The starting design is an antibody Fv modelled against a PemK-like protein.

Target: MLISFLRKILGGPTEAPTRSGVSKKPAAPRPPAPQPRPPRHLPTRDRGRTIDYAPDLDGDADPGEIVWTWVPYEDDPSQGKDRPVLVVGRDGRTLLGLMLSSQSERDGQRNWLALGAGDWDRTQRPSWIRLDRVLEVDEDGIRREGAILDRDRFNRVAATLRSEYGWA

Starting design: VH: EVQLVQSGAEVKKPGSSVKVSCKASGGTSRYYIISWVRQAPGQGLEWMGAIYPHYGDTNYAQKFQGRVTITADESTSTAYMELSSLRSEDTAVYYCARSIDDEPPPPYWGQGTLVTVSS VL: NFMLTQPHSVSESPGKTVTISCTRSSGDIVMYDVQWYQQRPGSAPTTVIYENNKRPSGVPDRFSGSIDSSSNSASLTISGLKTEDEADYYCQSYDDINKEYIFGGGTKLTVL

Predicted starting complex, target first:
């Protein structure tokens, strides 16, 4: 069972994705889940929305929660990488997210914002968040581990989206 | 497929400058980075700097600061590396490489350009 | 800048296993991803390991990477050596003080 962890020595969690929350409602028969669409990158300015801090670990993923998903590479979509993603909005079952990186060469680049460390990275490496491209992520294709970005840091991200990327 | 084609080999005199080009084809993202890496004969790899063409931002290795200039023309998908005040130790193969920011190491390298600096 | 120190050369017989070390002189190696490049004579480098231990598509699983925080080093391990593995190998990491990439000095692998 530890074999699944070998691909994540310095990164985020290595467990298989689960979509979970604590639910007290009776289970109904579920229709077959649609196949999750692969995440895709869009220019952040082209996908502008109202952004409000509303993390809630029960039920669906909401703005402020950090989730994990596999993200295809833009120049080679046959390959990709598991990434932590900050949820910043939603459109139905499609989440809008900004991906995080622990690579410090992001520091000082205008399209990245320093976030510091948090619960999404077991090694506690500082993280940066990509501002200029948003991800559309099918909610059925995420893994949730309960990490929440605090309000103060979320507010800095939101302010930048409003001032520089046309969000409301 | 992304392909990078570099300009041809050059022979230069000490004290002059060289400008190597790197033309990309096949890429779909505008959020790419072009890096320049050189290798002197029988020596190892040495990172020189990079450009983020969409923003025009550059970053240079400390060793080359003041002698290297990296530019890009998005309309032709071409990046340029100019090295000035050439000396014999600048004889090397110069590579460009394309990546997307925060994606793993550049999957696409140019073929290399031999620059020979001799009197 | 820090240095990434590699042995100048290593050799081993076909079918055996070789390990190439890469020791970081300052800063904590676990904080910055290590890449490994293979270069055959006359060719551009190619990536055999990225992000410490991941393989690009097309790289055989006999190539593996690891990090040892106690020795502040990375390692490239090639098992089941083949003559086609004879090449120069470079590790690479990031210098966040000077904002530049640093390569190791390179290791010539000879397969006897």
């Amino acid at each position: 069972m530890l074999i699944s962890f070998l691909r994540k020595i310095l990164g985020g969690p290595t467990e298989a994705p689960t979509r979970s929350g604590v639910s007290k409602k009776p289970a109904a028969p579920r229709p077959p889940a649609p196949q999750p669409r692969p995440p895709r990158h869009l220019p952040t300015r082209d996908r502008g929305r109202t952004i409000d801090y509303a993390p809630d670990l029960d039920g669906d993923a909401d703005p402020g929660e950090i989730v994990w998903t596999w993200v295809p590479y833009e120049d080679d979509p046959s390959q990709g990488k598991d990434r932590p993603v900050l949820v910043v909005g939603r459109d139905g079952r499609t989440l809008l997210g900004l991906m995080l990186s622990s690579q410090s060469e992001r520091d000082g680049q205008r399209n990245w914002l320093a976030l510091g460390a948090g619960d999404w990275d077991r090694t506690q490496r500082p993280s940066w968040i990509r501002l200029d491209r948003v991800l559309e992520v099918d909610e059925d294709g995420i893994r949730r581990e309960g990490a929440i970005l605090d309000r103060d840091r979320f507010n800095r991200v939101a302010a930048t989206l409003r001032s520089e990327y046309g969000w409301a | 497929e992304v392909q990078l084609v570099q300009s041809g080999a050059e022979v230069k005199k000490p004290g002059s400058s060289v400008k190597v080009s790197c033309k990309a084809s096949g890429g779909t993202s505008r959020y790419y980075i072009i890096s320049w890496v050189r290798q002197a004969p029988g020596q190892g790899l040495e990172w020189m700097g990079a450009i983020y063409p969409h923003y025009g931002d550059t970053n240079y290795a400390q060793k080359f600061q003041g002698r290297v200039t990296i530019t890009a023309d998005e309309s032709t998908s071409t990046a340029y590396m100019e090295l000035s005040s050439l000396r014999s130790e600048d004889t090397a193969v110069y590579y460009c490489a394309r990546s997307i920011d925060d994606e793993p190491p550049p999957p696409y390298w140019g073929q290399g350009t031999l620059v020979t600096v001799s009197s | 800048n820090f240095m990434l120190t590699q042995p100048h050369s290593v050799s081993e017989s076909p079918g055996k296993t070789v390990t190439i070390s890469c020791t970081r002189s300052s800063g904590d190696i676990v904080m910055y991803d290590v890449q490994w490049y293979q270069q055959r004579p006359g060719s551009a480098p190619t990536t055999v390991i990225y992000e410490n231990n991941k393989r690009p598509s097309g790289v055989p699983d006999r190539f593996s990477g690891s990090i040892d925080s106690s020795s502040n080093s990375a390692s490239l391990t090639i098992s089941g050596l083949k003559t086609e593995d004879e090449a120069d190998y470079y590790c690479q990491s990031y210098d966040d003080i000077n904002k530049e990439y640093i390569f190791g000095g390179g290791t010539k692998l000879t397969v006897l």

Binder residues are marked HC (heavy chain) or LC (light chain), and unmarked residues belong to the target. Numbering is sequential along each chain. All structures and outcomes here are computed predictions, untested by experiment.

The binder's CDR-H3 loop sets HC D101 and HC D102 against W112, with salt bridges to R130 and R83, respectively. CDR-H2 meets R110 and N111, while the light chain reaches Q103, S104, E105 and R125.

Q: HC D101N + HC E103T + LC K99E alters three charged residues. HC D101 pairs with R130, HC E103 contacts Y73 and E74, and LC K99 pairs with D107. True or false: predicted binding changes very little.

A: False; predicted binding deteriorates sharply, and no reliable pose emerges. Disrupted charge pairing is a plausible cause, though no single edit can be blamed.

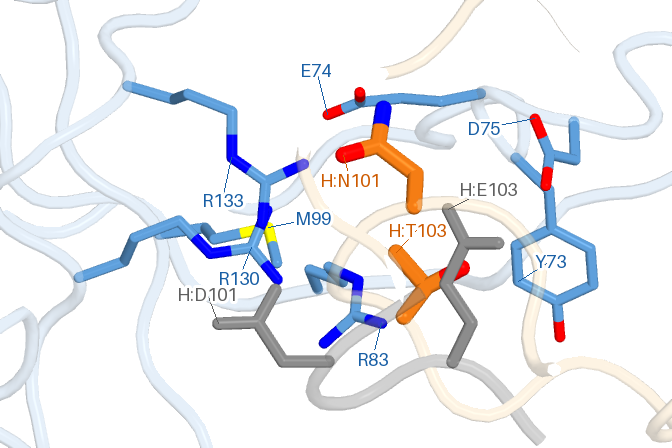
HC D101N + HC E103T overlaid on the earlier pose near Y73, E74 and R130, with old side chains gray, new ones orange and target residues blue. Each close-up shows one of several predicted models, with close polar atoms joined by dashes; the description keeps to bonds found in a majority of the models.

Q: In CDR-H2, HC Y55 lies against R110 and N111 and hydrogen-bonds to D132. Would HC Y55W make the binder better?

A: Probably not; it is predicted to be worse, and its placement is uncertain. Tryptophan is bulkier and lacks the hydroxyl that likely suits D132.

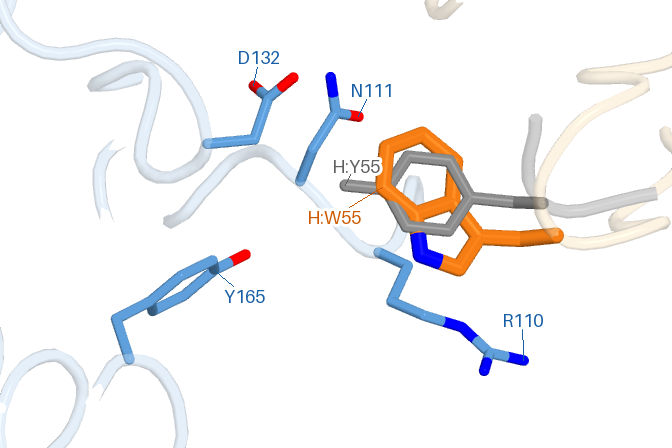
HC Y55W beside R110, N111 and D132.

Q: HC T58I changes a CDR-H2 residue with no lasting target contact. How does it rate?

A: Beneficial, by prediction, and it becomes the best design so far. Isoleucine makes no lasting contact either, so the effect is presumably indirect. HC D101 now nestles against R130 and LC Y50 hydrogen-bonds to Y73, while HC Y52 eases off N111.

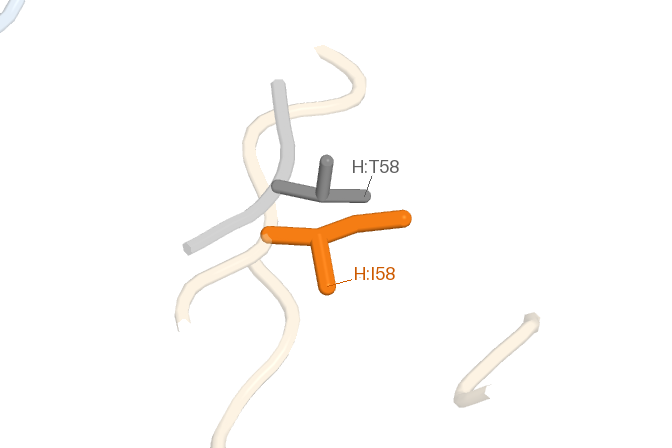
HC T58I, with no target residue close enough to draw.

Q: HC P106D + LC N53S changes CDR-H3 and CDR-L2 residues that lack steady target contacts. Claim: it beats the best design so far. Agree or disagree?

A: Disagree; modelled binding is worse. Neither new residue engages, but the pose shifts and light-chain hydrogen bonds to Y73 and E105 disappear. Perhaps the proline helps shape its loop.

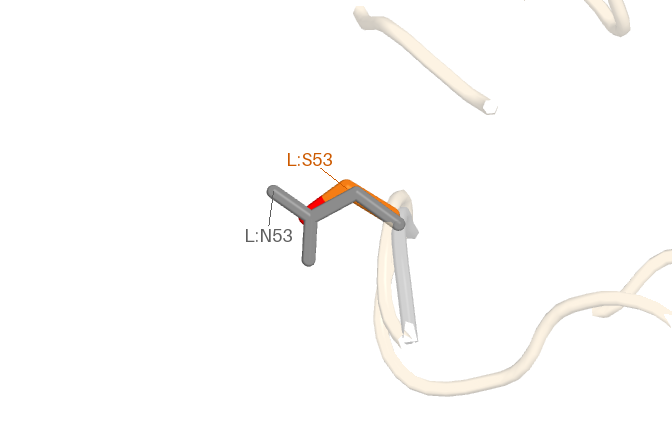
LC N53S, with the old binder overlaid on the new pose.

Q: HC Y31 in CDR-H1 rests on R133, and LC D96 in CDR-L3 grazes S104. Does HC Y31N + LC D96G raise predicted binding?

A: No, it lowers predicted binding. HC N31 hydrogen-bonds to E74, while LC G96 holds no contact. The binder moves and HC D101 loses hydrogen bonds to N111 and R130, which may outweigh the new bond.

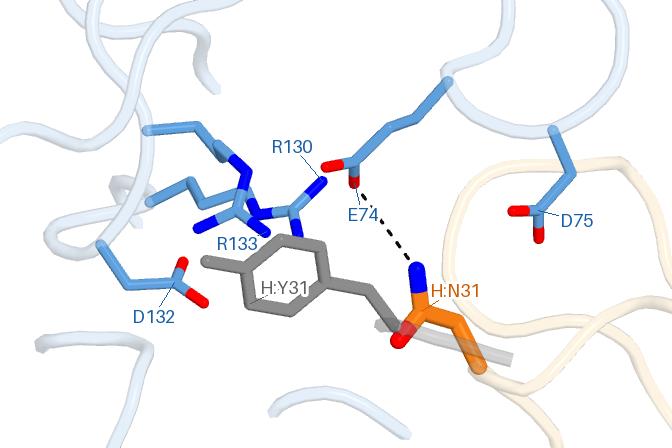
HC Y31N near E74, D132 and R133.

Q: HC D102 forms salt bridges with R83 and R106, and LC V30 in CDR-L1 brushes R125. True or false: HC D102Q + LC V30Y makes little difference.

A: False; predicted binding falls steeply, with no dependable pose. Glutamine may fit poorly between the arginines, or the larger tyrosine may interfere.

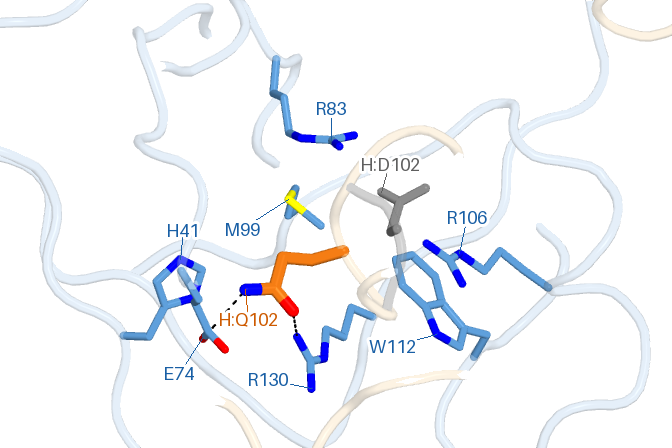
HC D102Q among R83, R106 and W112.

Q: HC Y52 in CDR-H2 skims Q109, N111 and R130, while LC N53 has no firm contact. Would HC Y52W + LC N53Y improve the binder?

A: Probably not; the prediction is worse. The tryptophan lies against Q109 and N111, the tyrosine stays unengaged, and the pose shifts. These contacts don't explain the decline.

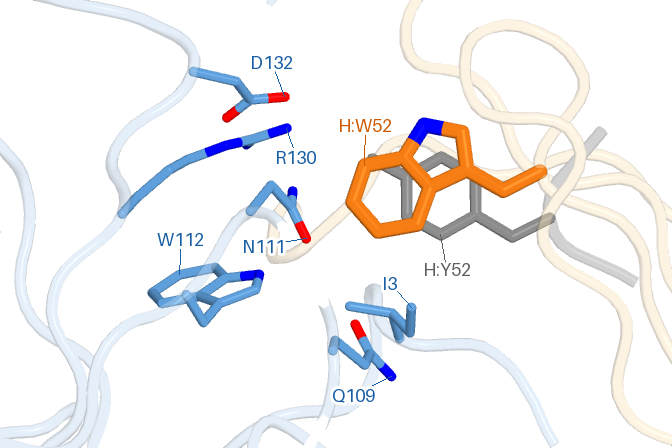
HC Y52W near Q109, N111 and R130.

Q: HC D102Q + LC M31W replaces the partner of R83 and R106, plus a CDR-L1 methionine resting on R125. How does it rate?

A: Very harmful, by prediction, and the pose is unresolved. Two poor variants now share HC D102Q, which casts suspicion on glutamine without isolating it.

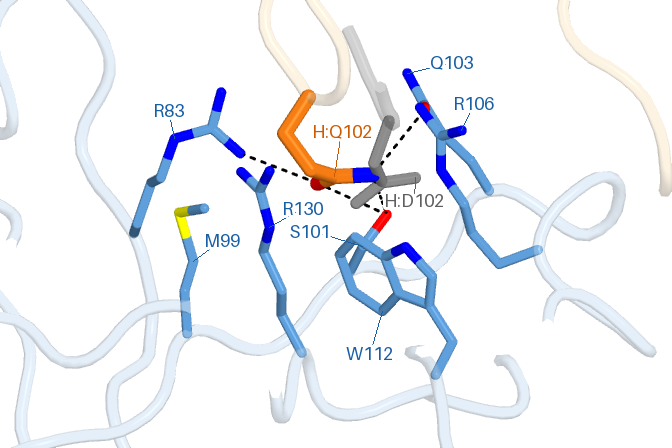
HC D102Q beside R83, M99 and R106.

Q: HC Y31 touches R133, HC Y55 meets R110, N111 and D132, and LC Y94 in CDR-L3 leans on E105. Claim: HC Y31N + HC Y55R + LC Y94P is an improvement. Agree or disagree?

A: Disagree; computed binding is far worse, with no convincing pose. Losing three aromatic rings probably costs packing, and the new arginine could repel R110.

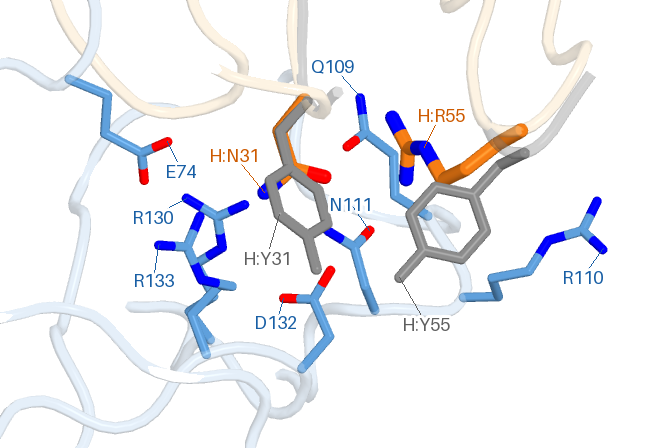
HC Y31N + HC Y55R overlaid on the earlier pose near R110, D132 and R133.

Q: HC S29 in CDR-H1 hydrogen-bonds to E74, while HC Y31 and LC Y94 touch R133 and E105, respectively. Does HC S29G + HC Y31I + LC Y94F raise predicted binding?

A: No, it greatly lowers predicted binding. Without a trustworthy pose the cause is unclear, although each edit removes a hydroxyl from a polar interface.

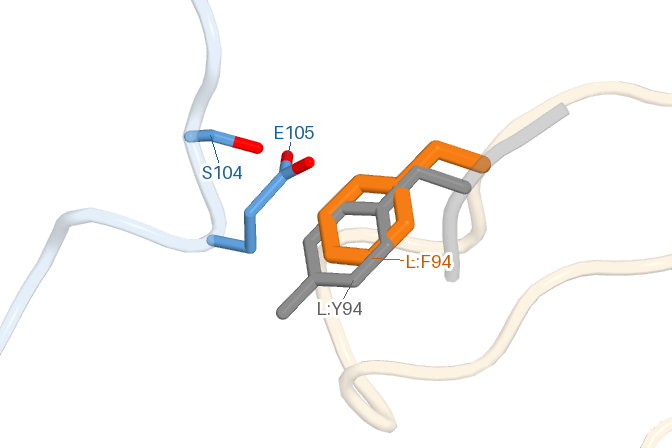
LC Y94F beside S104 and E105.

Q: HC P106D + LC N53S + LC K54M revisits two unengaged positions and changes a CDR-L2 lysine that grazes I9 and K81. True or false: little changes.

A: False; modelled binding deteriorates. None of the new residues holds a contact, and the pose shifts again, suggesting that the repeated pair disturbs loop geometry.

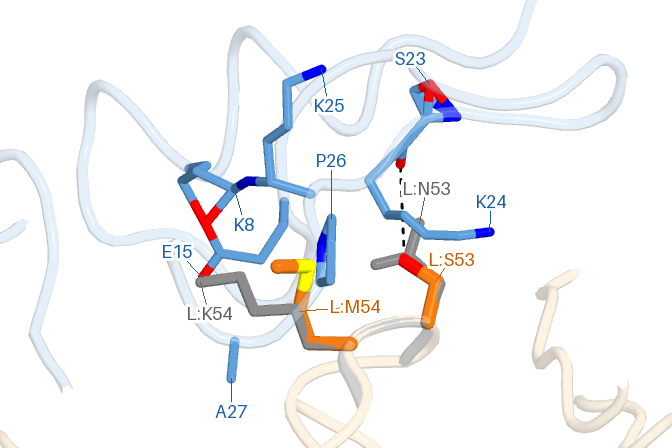
LC N53S + LC K54M near K8, K24 and K25, with the old binder overlaid on the new pose.

Q: In CDR-L1, LC M31 contacts R125 and LC Y32 sits against S104. Would LC M31F + LC Y32D make the binder better?

A: Probably, yes; the predicted gain is large, and both edits carry forward. LC D32 hydrogen-bonds to S104, which LC F31 only brushes. LC D96 also settles against S104, and LC K99 bonds to the D107 backbone. A small polar partner may suit S104 better than a bulky ring.

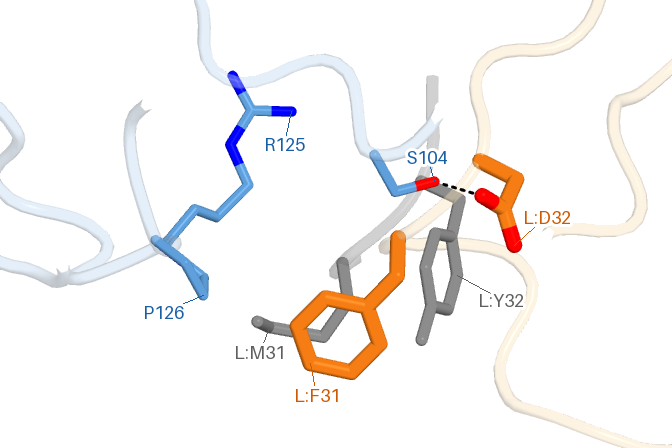
LC M31F + LC Y32D near S104 and R125.

Q: HC N59 in CDR-H2 lacks steady contacts, HC D102 pairs with R83 and R106, and framework residue LC Y50 hydrogen-bonds to Y73. How does HC N59T + HC D102P + LC Y50R rate?

A: Beneficial, by prediction, and all three are kept. HC P102 fits against M99, R106 and W112. LC R50 lies along Y73 and hydrogen-bonds to Q79, while HC T59 stays unengaged. The old salt bridges appear dispensable here, perhaps because proline offers compact, rigid packing that glutamine cannot, but the credit belongs to the trio.

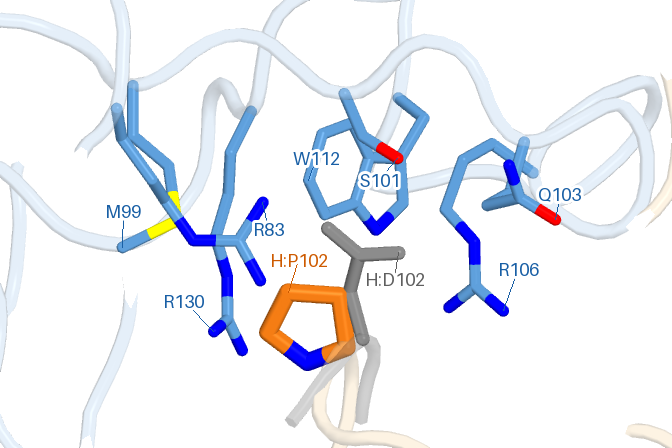
HC D102P among M99, R106 and W112.

Q: HC D101 now pairs with R106 and R130 and hydrogen-bonds to N111 and W112. LC P56 in CDR-L2 grazes Q79, and LC Y94 covers S104 and E105. Claim: HC D101A + LC P56V + LC Y94F does better. Agree or disagree?

A: Disagree; predicted binding is much worse, with no clear placement. Alanine cannot sustain the aspartate's polar network, a likely cause, though LC Y94F also appeared in an earlier poor variant.

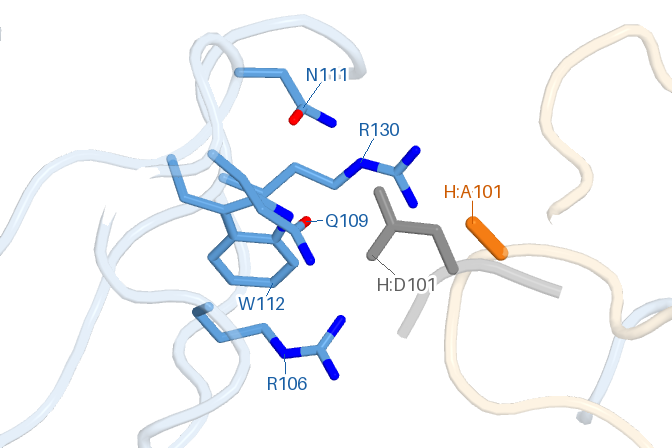
HC D101A overlaid on the earlier pose near R106, N111 and R130.

Q: LC F31 now rests on R125. Does restoring methionine with LC F31M raise predicted binding?

A: No; predicted binding is about level, so phenylalanine stays. Methionine also rests on R125, suggesting that LC Y32D drove the earlier gain.

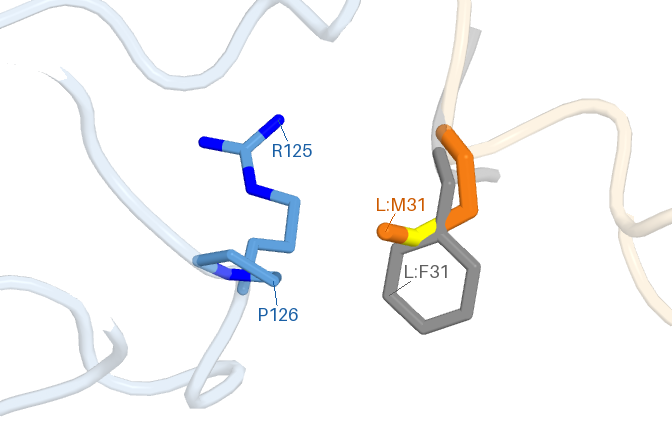
LC F31M beside R125 and P126.

Q: LC D32 hydrogen-bonds to S104. True or false: LC D32N changes predicted binding very little.

A: True, and aspartate is retained. Asparagine preserves the bond, and LC D96 gains its own to S104. Hydrogen bonding therefore seems to matter more here than charge.

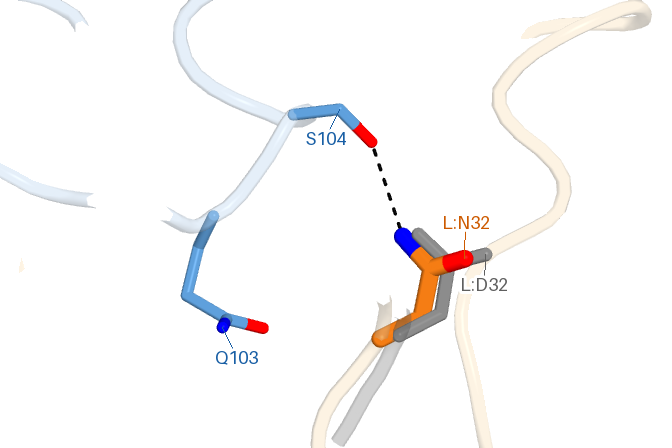
LC D32N beside Q103 and S104.

The best design overall carries HC T58I + HC N59T + HC D102P + LC M31F + LC Y32D + LC Y50R. It is predicted to bind far better than the start, with a confidently modelled interface.

Final design: VH: EVQLVQSGAEVKKPGSSVKVSCKASGGTSRYYIISWVRQAPGQGLEWMGAIYPHYGDITYAQKFQGRVTITADESTSTAYMELSSLRSEDTAVYYCARSIDPEPPPPYWGQGTLVTVSS VL: NFMLTQPHSVSESPGKTVTISCTRSSGDIVFDDVQWYQQRPGSAPTTVIRENNKRPSGVPDRFSGSIDSSSNSASLTISGLKTEDEADYYCQSYDDINKEYIFGGGTKLTVL

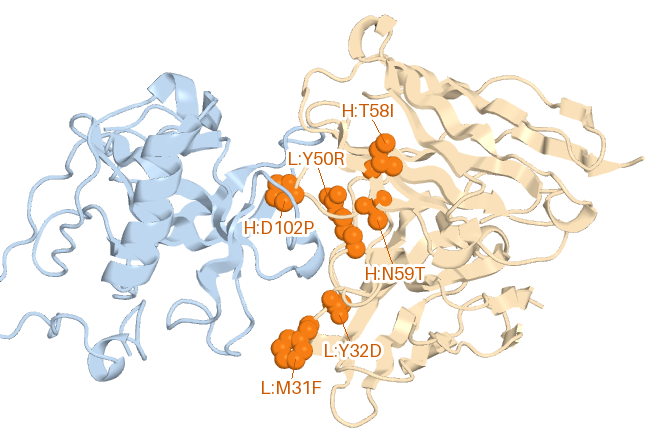
The final complex, with the target pale blue, the binder pale orange and changed side chains as orange spheres.

For this target, the predictions favor an aspartate at HC 101 facing R106 and R130, beside compact packing from proline at HC 102. They favor a small hydrogen-bonding residue at LC 32 for S104, either aspartate or asparagine, while LC 31 accepts phenylalanine or methionine against R125. Isoleucine at HC 58 seems to help indirectly.

Around that core, the preferred design has arginine at LC 50 for Y73 and Q79, and tyrosines at HC 31, HC 55 and LC 94. It also matches charges: HC D57 with R110, HC R98 with D75, LC E51 with K81, and LC K99 with D107.

The predictions argue directly against tryptophan at HC 55. On the weaker evidence of combined edits, they also discourage neutralizing HC D101, placing glutamine at HC 102, stripping out the interface tyrosines, and pairing HC P106D with LC N53S.